Mutational analysis of a nanobody designed against an RNase H domain

The target was an RNase H type-1 domain-containing protein from Bdellovibrionales.

Target sequence: MVAYTDGASRGNPGPASIGVVIKDSQGEIVYEYARALGNQTNNYAEYSAVKKALELAVANHVTELILRSDSELMIKQMKGEYKVKSESIKQLYRDCDELRKKIKNILFEHVRREHNKRADELANLALDI

Starting nanobody, numbered sequentially along the chain: QVQLVETGGGLVQPGGSLRLSCTASGFTVSSYFMNWVRQAPGKGLEWLSGILPRSGRTYYADSVKGRFTISRDNAKNTLYLQMNSLQPDDTAVYFCAKSDDLIFFRVGFDTGEFYWGQGTQVTVSS

Backbone model:
Amino acid sequence: MVAYTDGASRGNPGPASIGVVIKDSQGEIVYEYARALGNQTNNYAEYSAVKKALELAVANHVTELILRSDSELMIKQMKGEYKVKSESIKQLYRDCDELRKKIKNILFEHVRREHNKRADELANLALDI
Amino acid sequence: QVQLVETGGGLVQPGGSLRLSCTASGFTVSSYFMNWVRQAPGKGLEWLSGILPRSGRTYYADSVKGRFTISRDNAKNTLYLQMNSLQPDDTAVYFCAKSDDLIFFRVGFDTGEFYWGQGTQVTVSS
């Protein structure tokens, strides 16, 4: 399974949202999700999208997951390469860390924005409703 | 209190048509993402169609695109599903569903984040 996540905000902080796309091993989209978050920072939205993708994976008994995002900072933090310093993000980070332990094999990957288009489109759709 | 009541199910021959209705109380259907979802015997939930709040833009799963039409009547606070060219594999319980979130999914991927009606049985058989 491959999850693509995006957090969007119009301002930092500002009106924020998330988009999540889950694809099977054949590249077919099996799940799409979007939600508005109210006023939040961009990084809060990015972590909220990751948390949602992990919740979906755990709930559907996914054992092999690649999680992709265009947020290089968040990906490096989830990989343990950078520390999470913001108090507002630490709880989301802990929630994500607990969820990832329930997945047998998980990999976090940074992707370019052009390879995260559908998740971005979903996040923007949730902002525009 | 939120309530959704589906009606209009029944037995129909292959190639036939049905129109399902979903009457809502406790909220305004035009203010939420409203959906039709079905569950075939022994299978998981399958999202079929949705209609956005305000704009009323509609979305369809590939399995029903061109055959099913979602609509709403705001004066009656009612959601509809017009189903044409029904086939035996359309046999299922059909649910009206309300969501705060935008969710589209295939069979076997369900998080339970919808508010559900009781469902109405549709049986397509000769």
């Amino acid at each position: 399974m491959v999850a693509y996540t995006d957090g969007a905000s119009r301002g930092n902080p500002g009106p924020a949202s998330i988009g999540v796309v889950i694809k099977d091993s054949q590249g077919e989209i099996v799940y799409e999700y979007a939600r508005a978050l109210g006023n939040q920072t961009n990084n809060y939205a990015e972590y909220s999208a990751v948390k949602k993708a992990l919740e979906l994976a755990v709930a559907n008994h996914v054992t092999e997951l690649i999680l992709r995002s265009d947020s290089e900072l968040m990906i490096k933090q989830m990989k343990g390469e950078y520390k999470v310093k913001s108090e507002s993000i630490k709880q989301l980070y802990r929630d994500c860390d607990e969820l990832r332990k329930k997945i047998k094999n998980i990999l976090f990957e940074h992707v370019r924005r052009e390879h995260n288009k559908r998740a971005d489109e979903l996040a923007n759709l949730a902002l525009d409703i | 209190q939120v309530q959704l009541v589906e009606t209009g199910g029944g037995l129909v021959q292959p190639g036939g048509s049905l129109r399902l209705s979903c009457t809502a109380s406790g909220f305004t259907v035009s203010s939420y993402f409203m959906n039709w979802v079905r569950q075939a015997p022994g299978k998981g939930l399958e999202w079929l169609s949705g209609i956005l709040p305000r704009s009323g833009r509609t979305y369809y799963a590939d399995s029903v695109k061109g055959r099913f039409t979602i609509s709403r009547d705001n004066a009656k606070n009612t959601l509809y599903l017009q189903m044409n060219s029904l086939q035996p594999d359309d046999t299922a319980v059909y649910f009206c569903a309300k969501s705060d979130d935008l969710i589209f999914f295939r069979v076997g991927f369900d998080t339970g984040e919808f508010y559900w009606g009781q469902g109405t049985q549709v049986t397509v058989s000769s």

All structures and effects on binding are estimates from a structure prediction model, presumably reasonable but never measured.

Trial 1 introduced Leu102→His into the nanobody's CDR3, and the variant ranked far worse than the starting design. Leu102 had formed a backbone hydrogen bond with target Ala34 and rested against target Ala34, Leu125 and Ile129. The variant could not be placed reliably, so its contacts were unknown, but a polar imidazole probably suited this nonpolar patch poorly. The starting design remained the parent sequence.

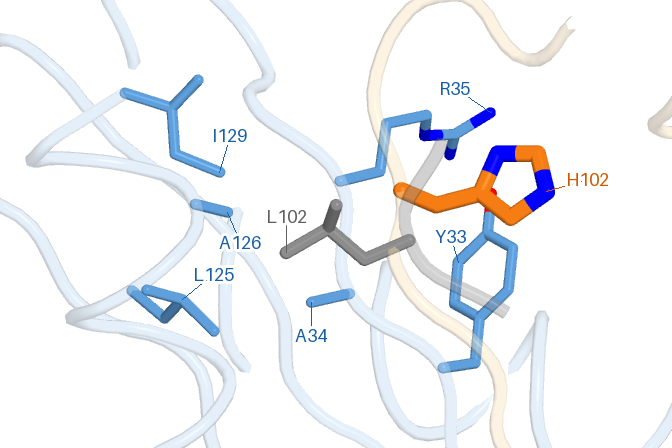
Leu102→His, with the variant laid onto the parent pose, showing the old side chain in gray, the new one in orange and target residues including Ala34, Leu125 and Ile129 in blue. Each close-up shows one of several predicted models, with close polar atoms joined by dashes; the discussion ignores those that don't recur across predictions.

In trial 2, Asp110→Arg in CDR3 left predicted affinity about the same. Asp110 had only grazed target Asn60, whereas the arginine hydrogen-bonded to the backbone of target Ala59 and, through its own backbone, to Asn60. Neither these bonds nor the reversed charge brought a net benefit, and the mutation was not kept.

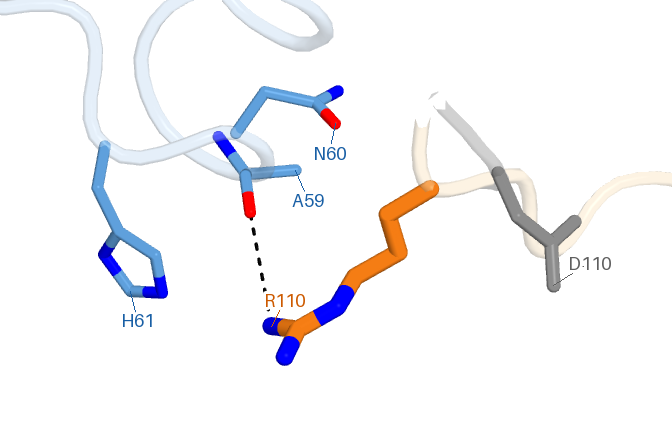
Asp110→Arg beside target Ala59, Asn60 and His61.

Trial 3 combined Asp101→Gln and Phe109→Ser in CDR3, and predicted affinity decreased. Gln101 preserved the aspartate's hydrogen bond to target Tyr33 and its contacts with Tyr33 and Arg35. Phe109 had covered target Ile22, Val30, Tyr31 and Asn60, but serine only brushed the latter two, and nanobody Ile103 also lost contact with Tyr31. Removal of the aromatic ring was the likelier cause, although neither mutation was tested alone.

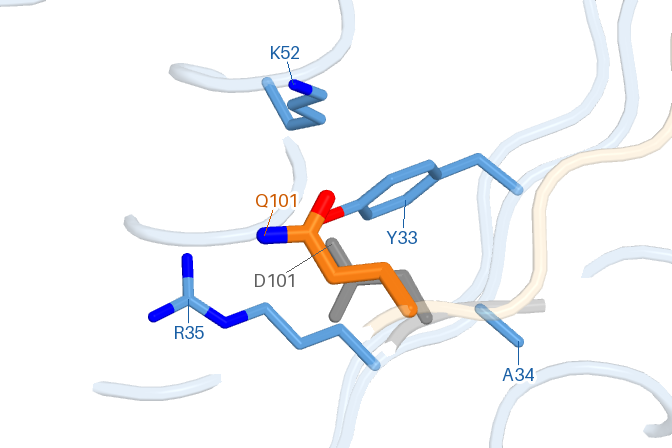
Asp101→Gln with target Tyr33, Ala34, Arg35 and Lys52.

The CDR3 mutations Thr111→Glu and Glu113→Asp, paired in trial 4, were inferior by the score. Thr111 had lain against target Tyr31 and hydrogen-bonded to it, while Glu111 found no stable partner. The shorter Asp113 retained the salt bridge to target Lys52, but the one between nanobody Arg106 and target Glu28 disappeared. Either loss may have contributed.

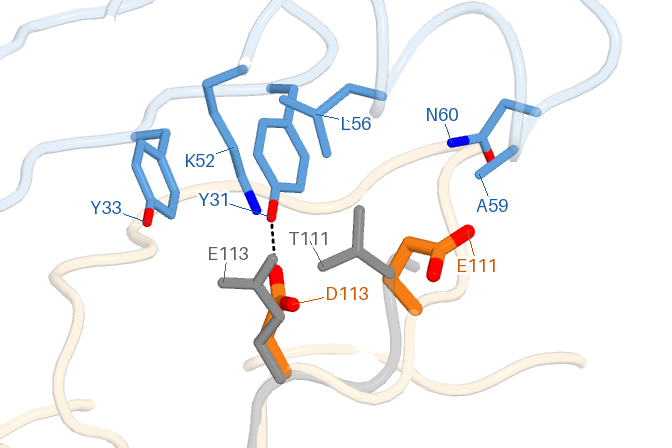
Thr111→Glu and Glu113→Asp near target Tyr31, Tyr33 and Lys52.

With Leu102→Phe, trial 5 ranked worse than the parent sequence. Phenylalanine kept the backbone bond to target Ala34 and the contacts with Ala34 and Leu125, but touched target Leu122 in place of Ile129. Nanobody Arg106 again lost its salt bridge. Hydrophobicity alone thus appeared insufficient at position 102, where a large, flat ring may have fitted less well than an aliphatic chain.

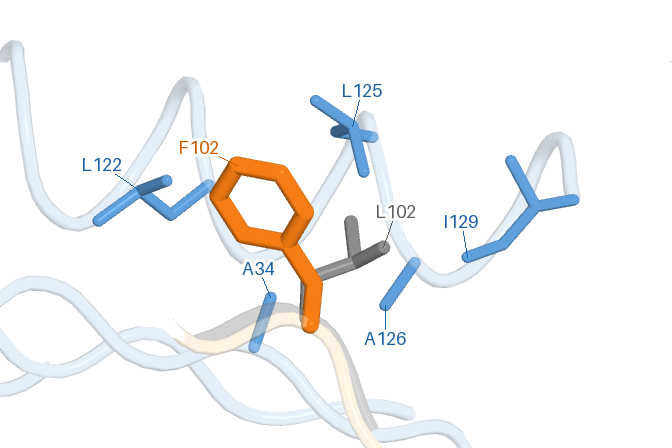
Leu102→Phe among target Ala34, Leu122, Leu125 and Ile129.

Trial 6 tested Arg106→Tyr with Phe109→Ser, both in CDR3, and predicted affinity fell. Tyr106 maintained the backbone hydrogen bond to target Val30, and exchanged the salt bridge with target Glu28 for contact with Ile29 and a hydrogen bond to Glu32. Ser109 reached only target Tyr31. As in trial 3, the small polar residue probably left the hydrophobic surface poorly covered, though the tyrosine's own effect could not be separated.

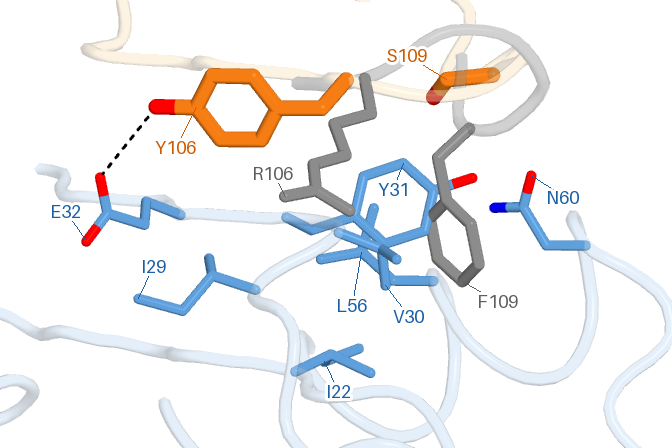
Arg106→Tyr and Phe109→Ser with target Ile22, Ile29, Val30, Tyr31 and Glu32.

In trial 7, Arg54→Leu in CDR2 and Val107→Pro in CDR3 produced a large decrease in predicted affinity. Arg54 had leaned on target Ile129 and hydrogen-bonded to its backbone. Leucine, whose side chain cannot donate such a bond, made no lasting contact, and nanobody Leu52 also parted from Ile129. Position 107 had no stable target contact in either form, but proline could have altered the loop's shape.

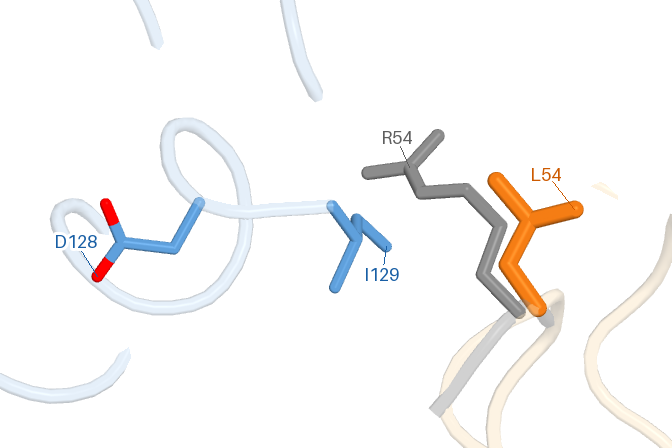
Arg54→Leu near target Asp128 and Ile129.

Trial 8 made the mutation Leu102→Ile, and predicted affinity increased. Like leucine, isoleucine formed the backbone bond to target Ala34 and sat against Ala34, Leu125 and Ile129, so the contacts did not explain the gain. Its β-branched side chain may have favored the extended backbone needed to pair with the target strand while still filling the same patch. This variant became the parent sequence.

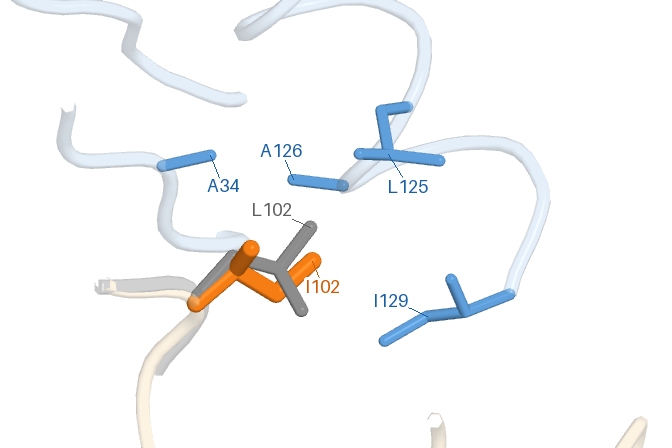
Leu102→Ile among target Ala34, Leu125, Ala126 and Ile129.

Trial 9 paired Phe33→Trp in CDR1 with Asp110→Arg and was superior by the score. Neither aromatic residue at nanobody position 33 touched the target consistently, and position 110 kept a backbone hydrogen bond to target Asn60. Elsewhere, nanobody Phe109 gained contact with target Leu56. Because Asp110→Arg had been neutral in trial 2, an indirect effect of tryptophan on CDR3 was plausible, but it was not tested alone. Both mutations were carried forward.

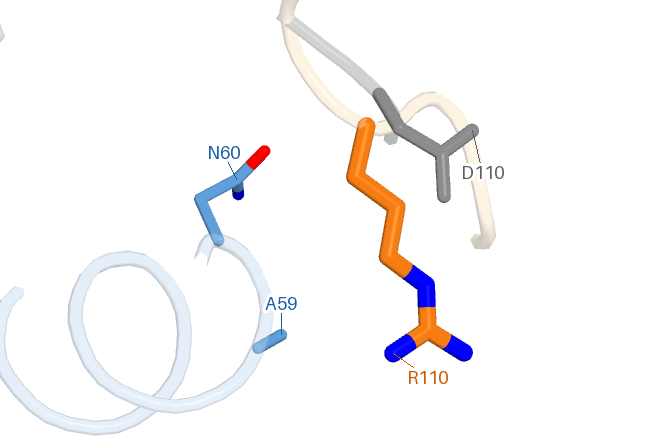
Asp110→Arg beside target Ala59 and Asn60.

In trial 10, the variant carrying Leu52→Phe in CDR2 and Phe109→Asp ranked far worse. Phe52 reached target Leu125 as well as Ile129, and nanobody Phe104 gained contact with target Leu122. Asp109, however, held none of the ring's contacts with target Ile22, Val30, Tyr31, Leu56 and Asn60. Nanobody Ile102 also separated from Leu125, and nanobody Arg110 lost its bond to Asn60. Placing a carboxylate at a largely nonpolar surface was probably the main cost.

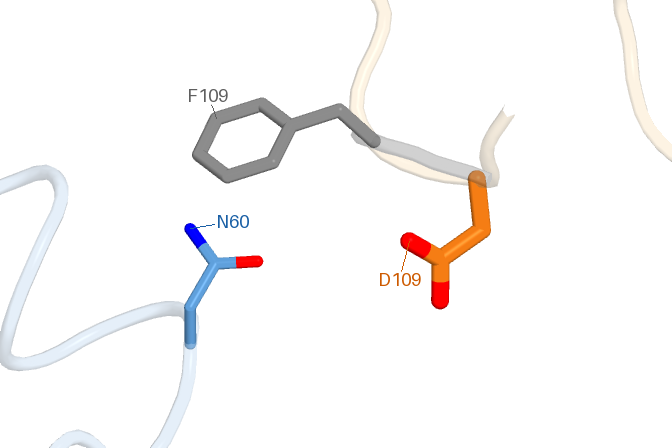
Phe109→Asp near target Asn60, with the earlier nanobody laid onto the new pose.

Trial 11 introduced Pro53→Ile into CDR2, which lowered predicted affinity. In the parent sequence, Pro53 rested against target Ile129. Isoleucine did not maintain this contact, and neighboring Arg54 of the nanobody lost its hydrogen bond to the Ile129 backbone. The rigid proline ring may have held CDR2 in a shape suited to the end of the target chain.

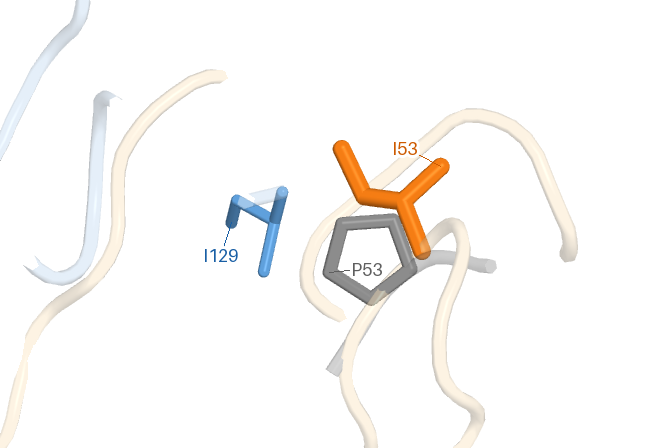
Pro53→Ile beside target Ile129.

Trial 12 combined Arg110→Glu and Gly112→Asp in CDR3, and the design ranked better. Glu110 kept the hydrogen bond to target Asn60, which used the nanobody's backbone, while Asp112, like glycine, had no steady partner on the target. Nanobody Phe109 extended its reach to target Met1. A less flexible loop or the added negative charge might have helped, but the contacts at the mutated positions offered no explanation. Both mutations entered the parent sequence.

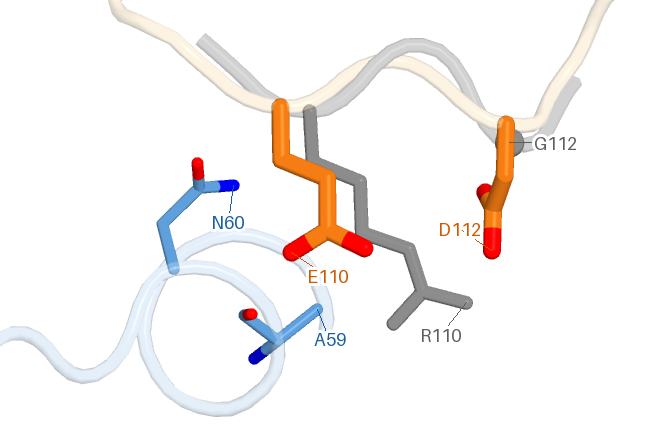
Arg110→Glu and Gly112→Asp near target Ala59 and Asn60.

In trial 13, Leu52→Ile together with Ile102→Val sharply decreased predicted affinity. Leu52 had spanned target Leu125 and Ile129, whereas Ile52 touched only Ile129. Val102 retained the backbone bond to target Ala34 and the contact with Leu125, but no longer nestled against Ala34 or Ile129. Although conservative, both mutations thinned the packing on the same hydrophobic patch, and their costs may have added up.

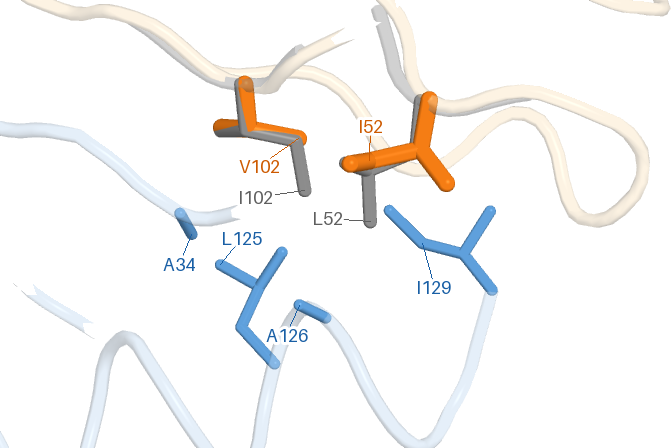
Leu52→Ile and Ile102→Val with target Ala34, Leu125, Ala126 and Ile129.

Arg106→Ile and Phe109→Trp, tested in trial 14, were far inferior by the score. Tryptophan kept all the phenylalanine's partners and added target Val62, and nanobody Glu113 gained contact with target Tyr33. Ile106 lay against target Tyr31, but lacked the contact and backbone hydrogen bond with Val30 that both arginine and tyrosine had made. Disrupted strand pairing may have outweighed the added contacts, although strain from the bulkier tryptophan could not be excluded.

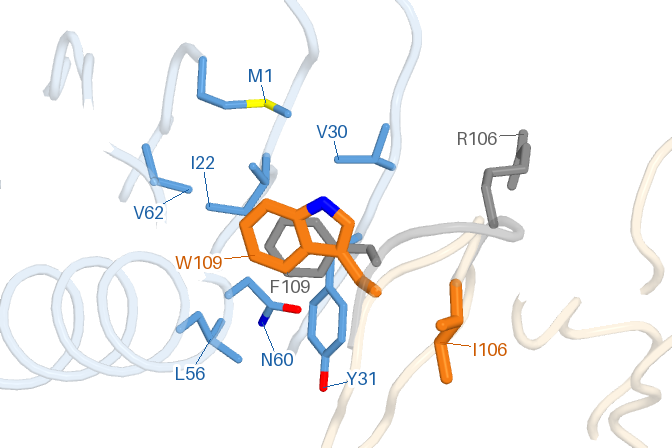
Arg106→Ile and Phe109→Trp with target residues including Val30, Tyr31, Leu56 and Val62.

Trial 15 tested Pro53→Leu, which ranked worse. Leucine preserved the proline's contact with target Ile129, so the contacts did not account for the result. Taken with trial 11, it suggested that proline mattered more for its backbone constraint than for its nonpolar surface.

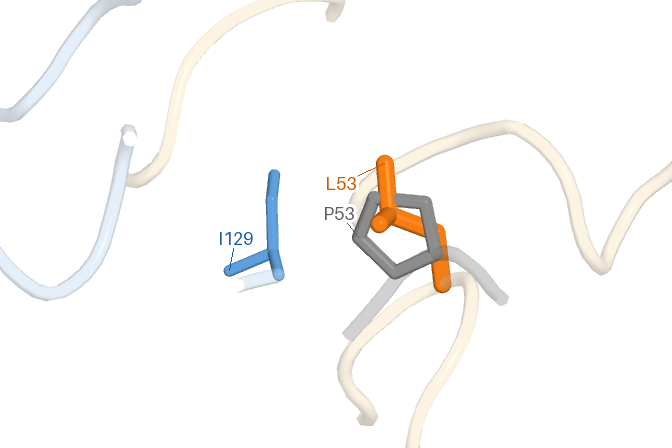
Pro53→Leu beside target Ile129.

When Ile102→Leu was combined with Glu110→Pro in trial 16, predicted affinity decreased. Leu102 had the same target partners as isoleucine, but reversed the favorable mutation of trial 8. Pro110, which has no backbone amide hydrogen, touched target Asn60 without hydrogen-bonding to it, and nanobody Phe109 lost contact with target Leu56. Both mutations plausibly contributed.

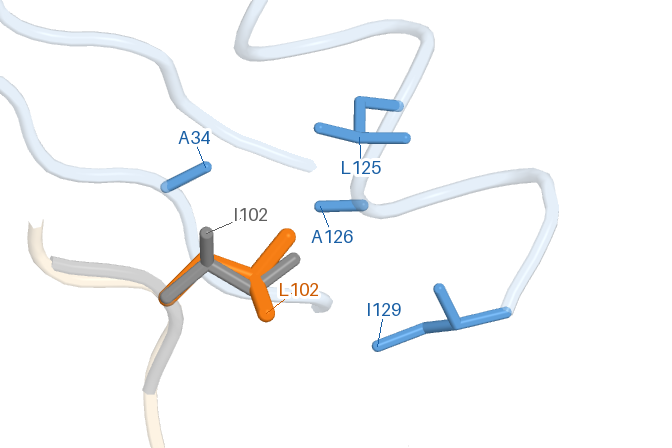
Ile102→Leu among target Ala34, Leu125, Ala126 and Ile129.

In trial 17, Leu52→Pro ranked far worse than the parent sequence. Proline still touched target Ile129 but no longer reached Leu125. New contacts of nanobody Trp33 with target Ile129, and of nanobody Ile102 with target Ala126, did not compensate. The shorter side chain probably covered the patch less well, and proline may also have distorted the CDR2 backbone.

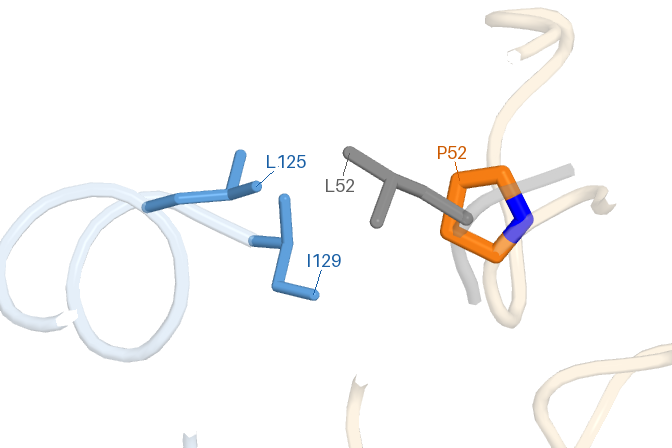
Leu52→Pro beside target Leu125 and Ile129.

Trial 18 paired Ile102→Val with Ile103→Leu in CDR3 and was inferior by the score. Valine again kept the backbone bond but lost the packing against target Ala34 and Ile129, suggesting that β-branching could not make up for a shorter side chain. Ile103 had bridged target Tyr31 and Tyr33, whereas leucine met only Tyr31. The share of each mutation was unresolved.

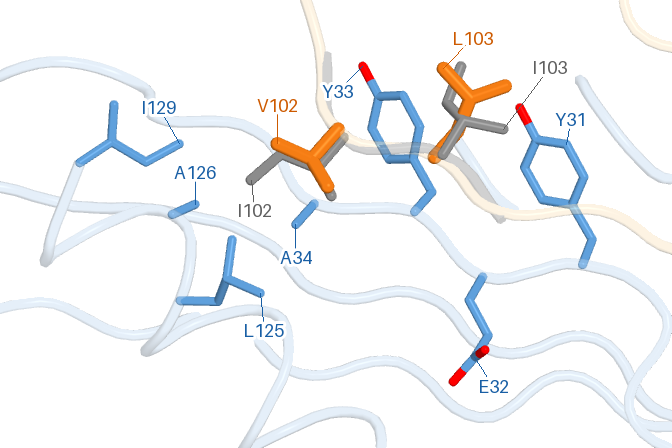
Ile102→Val and Ile103→Leu with target Tyr31, Tyr33, Ala34, Leu125 and Ile129.

The best design was that of trial 12, which differed from the start by Phe33→Trp, Leu102→Ile, Asp110→Glu and Gly112→Asp. It ranked far better than the starting nanobody, and its interface was predicted with confidence.

Final sequence: QVQLVETGGGLVQPGGSLRLSCTASGFTVSSYWMNWVRQAPGKGLEWLSGILPRSGRTYYADSVKGRFTISRDNAKNTLYLQMNSLQPDDTAVYFCAKSDDIIFFRVGFETDEFYWGQGTQVTVSS

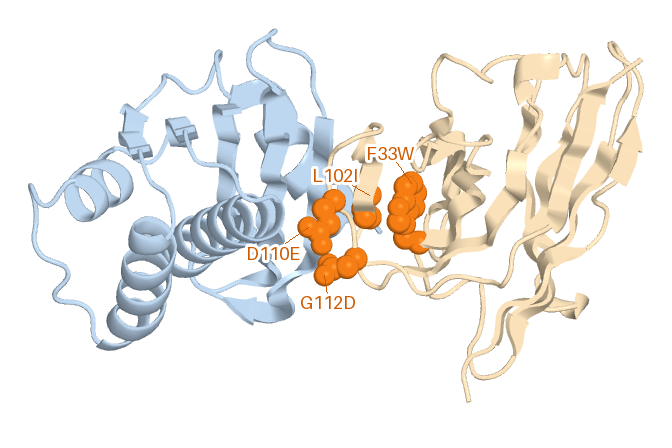
The final complex, with the target in pale blue, the nanobody in pale orange and side chains that differ from the start as orange spheres.

Overall, the predictions favored a CDR3 that paired with the target strand, with the backbones of nanobody residues 102, 104 and 106 bonded to target Ala34, Glu32 and Val30. Isoleucine was the preferred residue at 102, between target Ala34, Leu125 and Ile129. Nanobody Ile103 spanned target Tyr31 and Tyr33, and the aromatic ring of nanobody Phe109 covered the surface around target Ile22, Val30, Tyr31 and Leu56. Polar support came from nanobody Asp101, the backbone of residue 110 and Glu113, which engaged target Tyr33, Asn60 and Lys52, respectively. In CDR2, the predictions favored aliphatic Leu52, rigid Pro53 and the hydrogen-bond donor Arg54 around target Ile129. Nanobody Trp33, Glu110 and Asp112 were favored only as members of paired mutations.

The changes to avoid, by these predictions, were polar or aromatic residues at nanobody position 102, proline at 52 and replacement of Pro53. Paired mutations also argued, less directly, against small polar or charged residues at 109, valine at 102, and substitutions that broke the hydrogen bonds to target Val30, Asn60 or Ile129.